# Mutating a minibinder against a PaaI family thioesterase

The binder covered a patch of β-sheet and an adjoining loop on its target, a PaaI family thioesterase. Nonpolar side chains lay along the strands, with lysine, arginine and aspartate residues around them.

Target sequence: MTDADLPNTGVRERPAEADWTTVPEADIVNFNRDVLGEKLIRLDSATIARLRVIPREVHRNPMGTLHGGFVMALVDYAMFAGSAALKGQTGILPAVTIDLGVRFVGAGDMERPVDVLVEMVKETGRMVFLRGSVMQEDDLVASWDGILRKVAKKA

Starting minibinder, 65 residues: SEEEEIQEIITILKEIRDYLQQNNVKDETLLHNFLKVVEYFGGQKDPEVQVLLAQVRDLAEAALQ

Backbone model:
Amino acid sequence: MTDADLPNTGVRERPAEADWTTVPEADIVNFNRDVLGEKLIRLDSATIARLRVIPREVHRNPMGTLHGGFVMALVDYAMFAGSAALKGQTGILPAVTIDLGVRFVGAGDMERPVDVLVEMVKETGRMVFLRGSVMQEDDLVASWDGILRKVAKKA
Amino acid sequence: SEEEEIQEIITILKEIRDYLQQNNVKDETLLHNFLKVVEYFGGQKDPEVQVLLAQVRDLAEAALQ
């Protein structure tokens, strides 16, 4: 018996929603590798990237919820990784942060993944203008917007 | 160098100014972020930068009205 008819039907699993990848990390101790930890990324659509981290104990604030500074740092990172993903690239966009605004609207939960949704509002020759949300499942933790200044790659 | 940075800022601001002049930009988040770019470079004393900062500010504020 061959699987030819089974694999070619519309019943097969769709990879788009299941296609998480790990964002590559430099093999050197640094904040993004060691404090933020393993980061998963996918495209929700052509215009929205999603970065996911599973909280660790180091991310807990003294009150027992997600540390606000961790959320802000994750958003900052997501601007670079999300921009790269939306441009069809792996890793992070070569850039520096100009501005980042985060508005906390819900308490973060240590027991669920933290997702940063990233939308590129406008890209110019030198700048990237971004916005998005921080979600845990359907719960809104924060909204944010930010600005990256792109850096030239050396030849 | 300091001169290369001034030229980079001029390029950035001209791109934003030209975009605002050539488009009817309606996105309020984007317009406020253009104003944040103006604030970010506001300490630069170069006369051409200061002119461009004012131009971008005026265009973004007008679009917000």

The binder's first helix ran past the target's loop residue R126, while its second lay across the target's M127, F129 and I147. All structures and binding effects described here were computed, and none was measured. Each variant was built on, and compared with, the best design so far, called the template.

## L30Y

Binder L30, in helix 2, rested against the target's V121, K122 and F129. With tyrosine there, predicted affinity declined steeply. No reliable binding pose emerged, perhaps because the larger ring did not fit the leucine's space.

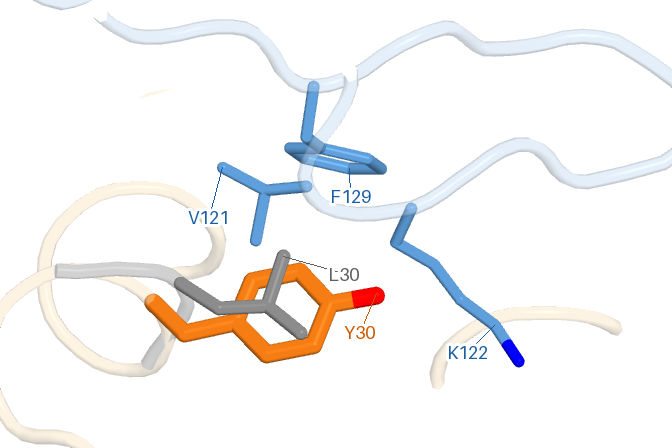
L30Y beside target V121, K122 and F129, with the old side chain in gray, the new one in orange and target residues in blue. Dashes in these pictures mark polar contacts in a single prediction; some don't hold up in repeat predictions, and the text doesn't count them.

## V37A

V37, also in helix 2, contacted target M127, F129 and I147. Variant V37A behaved as a weaker binder in the prediction. Alanine only grazed M127 and I147 and no longer reached F129, so it probably left this nonpolar patch underfilled.

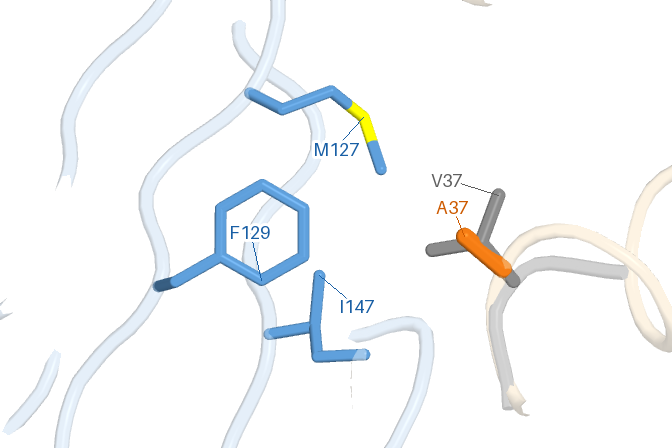
V37A with target M127, F129 and I147.

## E5Y and Y19F

In helix 1, E5 formed a salt bridge with target R149, and Y19 leaned on target K122. Substituting tyrosine and phenylalanine, respectively, worsened modelled binding. Y5 found no stable partner, while F19 kept its contact. Either the lost bridge or the missing hydroxyl could have been responsible.

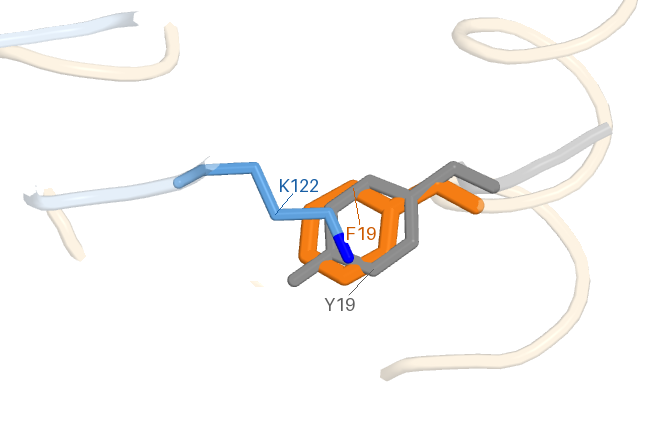
Y19F with target K122.

## L30E

Glutamate replaced the leucine that touched target V121, K122 and F129. The computed result was a large loss relative to the template. E30 merely brushed K122, and binder D27 lost its salt bridge to target R131. A carboxylate is costly to remove from water and probably suited this largely nonpolar site poorly.

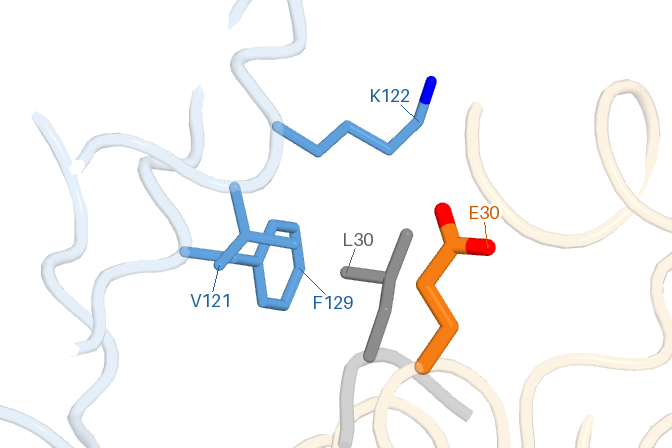
L30E with target V121, K122 and F129.

## T29H and L30S

In helix 2, T29 touched target D145, and L30 met target V121, K122 and F129. With histidine and serine in their places, expected affinity fell far below the template's. The binder could not be placed with confidence. Loss of the leucine's packing was a plausible cause, although histidine may have contributed.

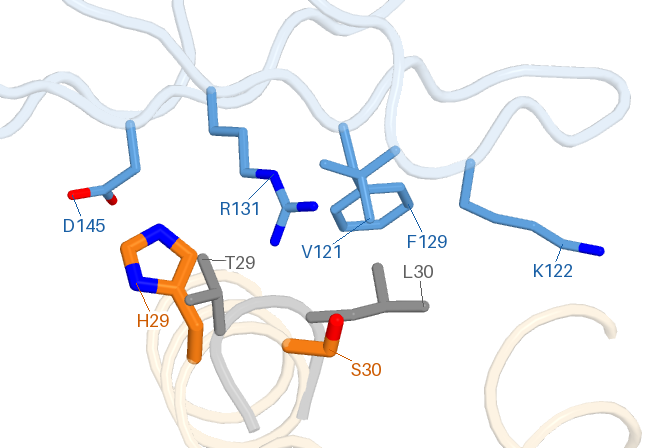
T29H and L30S with target V121, K122, F129, R131 and D145.

## T11M

T11, in helix 1, lay against target R126. Variant T11M was predicted to be an improved binder and became the template. Methionine kept that contact, while binder E15 gained a salt bridge to R126 and binder N33 a hydrogen bond to target D145. The longer, flexible side chain may have fitted better along the arginine.

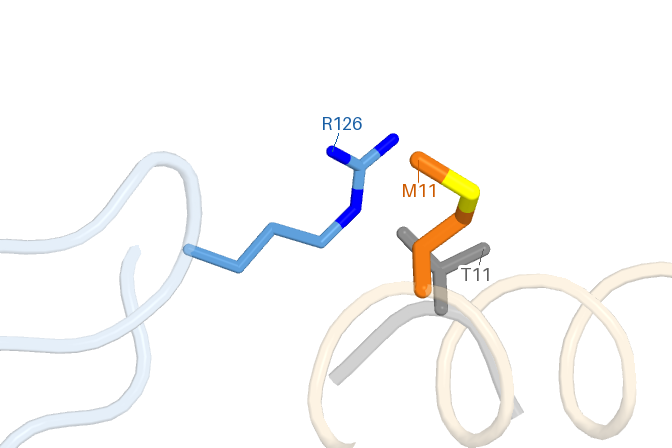
T11M with target R126.

## E15Q and K36R

E15, in helix 1, held the target's T124, G125 and R126 through hydrogen bonds and a salt bridge, while K36, in helix 2, bridged to target D99 and D145. The two mutations together worsened predicted binding. Q15 retained contact with T124 and G125 but lost R126, and R36 bridged only to D99. Reduced charge pairing at either site could explain the decline.

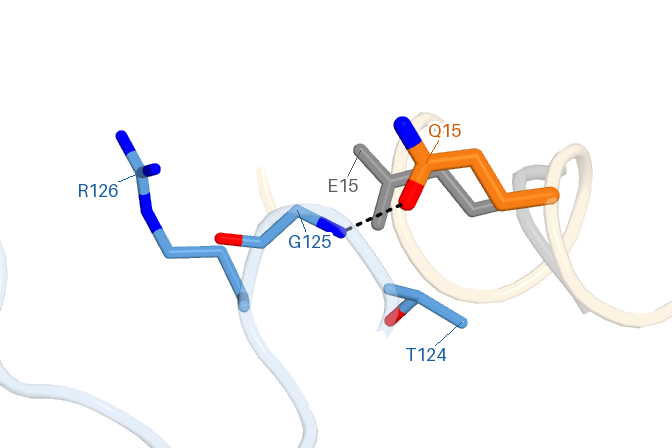
E15Q with target T124, G125 and R126.

## E8W and Y40L

E8, in helix 1, paired with the charge of target R126, and Y40, in helix 2, touched target I98. Modelled binding of the double variant showed a large loss. W8 and L40 still touched those partners, but the salt bridge was gone, and binder V37 lost target I147. Neither mutation could be blamed separately.

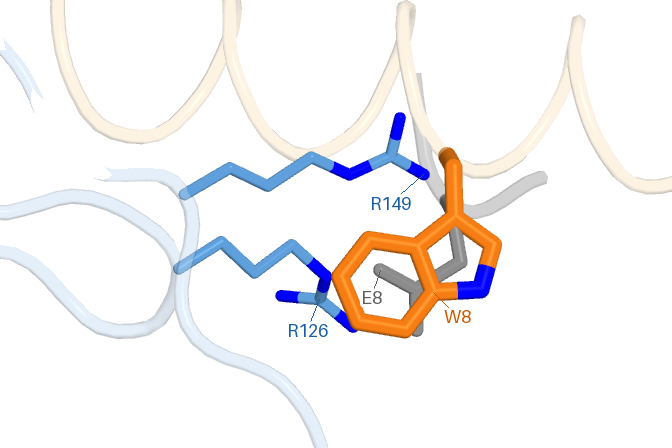
E8W with target R126 and R149.

## D27L and L30I

D27, in the loop between the two binding helices, bridged to target R131, while L30 sat on target V121, K122 and F129. Predicted affinity dropped sharply for this pair of mutations, and no dependable pose was found. Removing the charge may have hurt, as may isoleucine's branching close to the backbone.

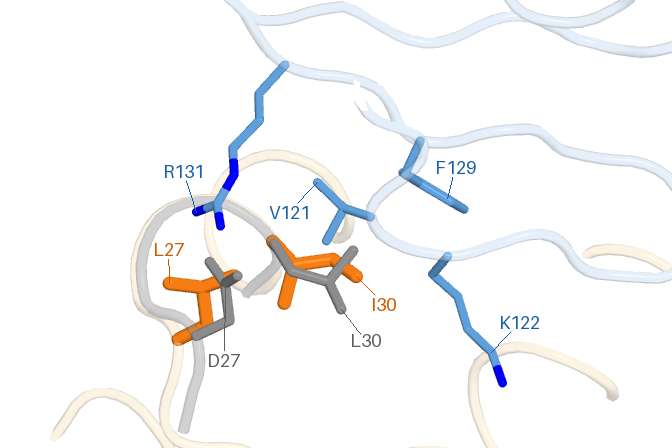
D27L and L30I with target V121, K122, F129 and R131.

## E15R and V37T

E15 gripped the target loop from T124 to R126, and V37 covered target M127, F129 and I147. This variant behaved as a severely compromised binder in the model and adopted a different pose. There, R15 lay near the like charge of target R33, and T37 only skimmed target F31 and V35. Reversing a charge beside R126 while adding a hydroxyl to the nonpolar patch probably disfavored the original site.

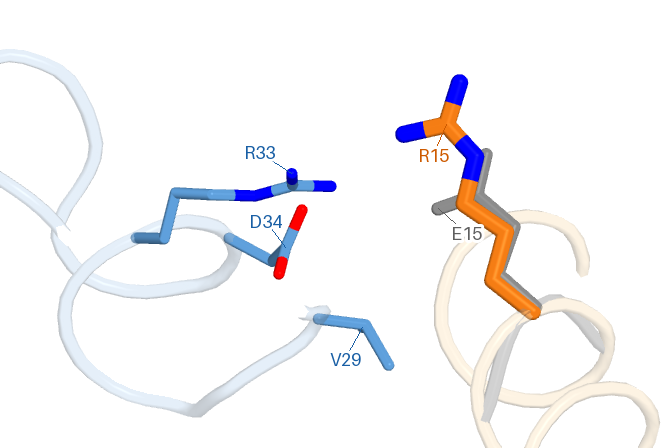
E15R with target V29, R33 and D34, the old binder laid onto the new pose.

## E8F and Y19R

E8 made a salt bridge to target R126, and Y19 lay along target K122. Changing them to phenylalanine and arginine greatly worsened expected binding. The pose was too uncertain to read contacts from, but removing an acid and adding a base near two positive target residues was plausibly unfavorable.

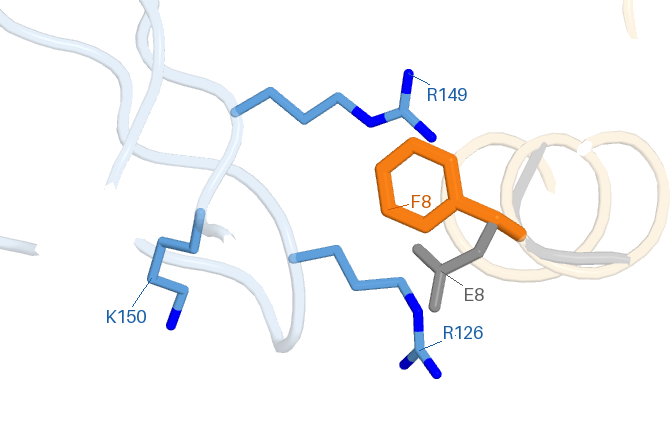
E8F with target R126, R149 and K150, the variant laid onto the earlier design's pose.

## Y19H

Here the tyrosine against target K122 was changed alone, to histidine. The computed outcome was a loss relative to the template. H19 still touched K122 and even added a hydrogen bond to it, so the contacts did not explain the result.

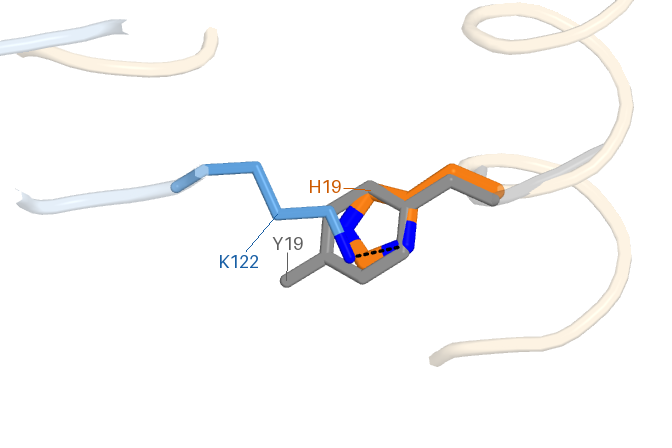
Y19H with target K122.

## N33M and K36R

In helix 2, N33 touched target F129 and I147 and hydrogen-bonded to target D145, while K36 bridged to target D99 and D145. Predicted affinity improved, and both mutations entered the template. M33 gave up the hydrogen bond but extended its packing to target V121, and R36 kept both salt bridges. Fuller nonpolar coverage was a likely benefit, although methionine's effect was not isolated.

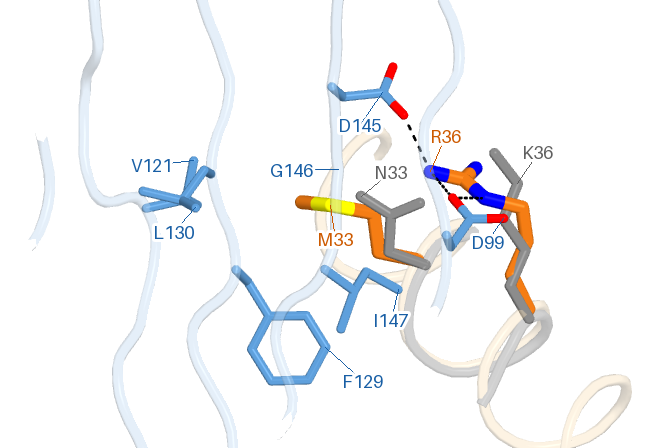
N33M and K36R with target residues including D99, V121, F129, D145 and I147.

## M11Y and V37F

M11 rested on target R126, and V37 on target M127, F129 and I147. With aromatic rings at both positions, the variant was modelled as a far weaker binder. Y11 stayed on R126, but F37 reached only M127, and binder E15 lost its hydrogen bond to the R126 backbone. One or both rings may have been too bulky for the helices to sit closely.

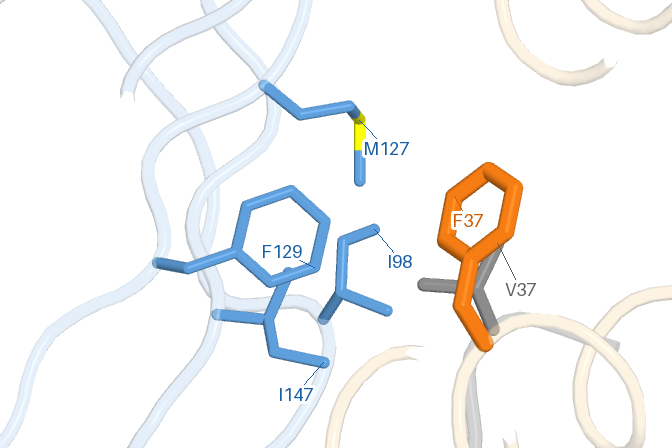
V37F with target I98, M127, F129 and I147.

## T29E and F41Y

At opposite ends of helix 2, T29 scarcely reached target R131 and D145, and F41 only grazed target R149. These mutations improved predicted binding, and both were carried forward. E29 formed a salt bridge with R131, despite lying near the negative D145. Y41 settled against target M127 and hydrogen-bonded to R149. Either firmer attachment could have supplied the gain.

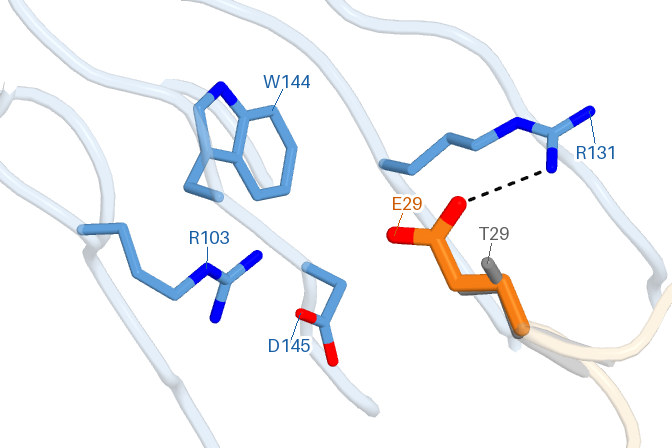
T29E with target R103, R131, W144 and D145.

## E29T and M33N

Two residues reverted to their starting identities: E29, which bridged to target R131, and M33, which covered target V121, F129 and I147. Computed binding showed a loss against the template. T29 touched target D145 and N33 hydrogen-bonded to it, but this apparently did not make up for their lost contacts with R131 and V121.

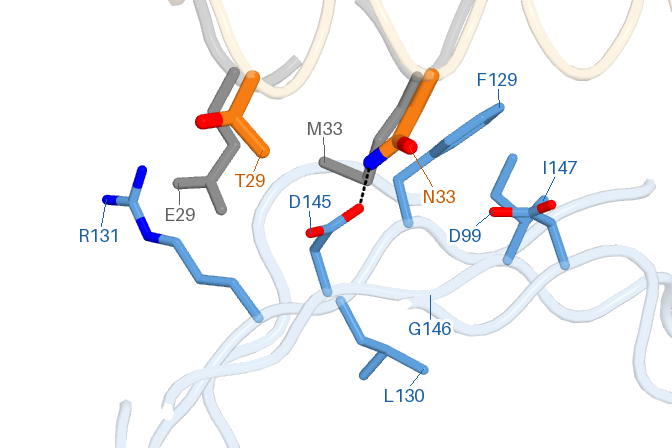
E29T and M33N with target residues including F129, R131, D145 and I147.

## D27Y and Y41V

D27 paired with target R131, and Y41 engaged target M127 and R149. Expected affinity declined greatly when they became tyrosine and valine. Y27 lay against target V121 with no salt bridge, V41 made no lasting contact, and binder M33 lost V121. Weakening both ends of helix 2 probably outweighed the new contacts.

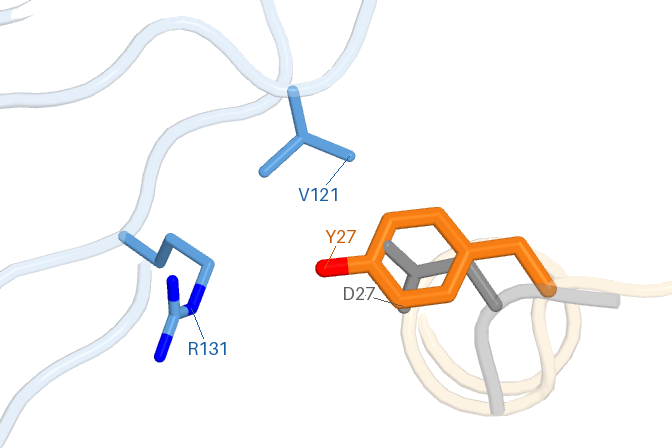
D27Y with target V121 and R131.

## M33Y

M33 lay across target V121, F129 and I147. Variant M33Y was predicted to be a much poorer binder. Tyrosine kept those partners, added target D145 and hydrogen-bonded to the backbone of target L130. However, binder L30 lost V121 and F129, suggesting that the ring gained its contacts at a neighbor's expense.

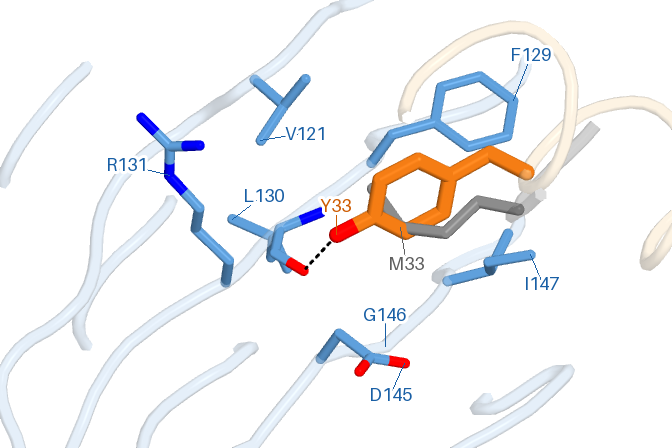
M33Y with target residues including V121, F129, L130, D145 and I147.

## The resulting design

The best design carried T11M, T29E, N33M, K36R and F41Y, and its predicted binding was far better than that of the starting design.

Final sequence: SEEEEIQEIIMILKEIRDYLQQNNVKDEELLHMFLRVVEYYGGQKDPEVQVLLAQVRDLAEAALQ

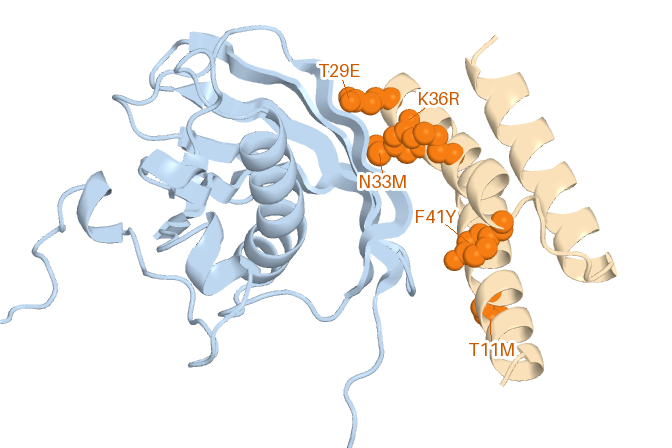
The whole final complex, with the target in pale blue, the binder in pale orange and side chains that differ from the start as orange spheres.

## What this target wants from a binder

At the center, the predictions favored nonpolar, nonaromatic side chains at binder L30, M33 and V37, covering target V121, M127, F129 and I147. Fit appeared to matter: tyrosine at 30 or 33, glutamate at 30 and alanine at 37 each weakened modelled binding on its own.

Around that center, they favored complementary charges: binder E5 facing target R149, binder E8 and E15 facing target R126, binder D27 and E29 facing target R131, and binder R36 facing target D99 and D145. These preferences came from paired mutations and are individually less certain, as is that for binder Y41 beside target M127 and R149. Single mutations supported methionine over threonine at binder position 11 and tyrosine over histidine at 19.

The predictions argued against stripping acids from beside the target's arginines, placing charge on its nonpolar patch, or adding central bulk that displaced neighboring contacts.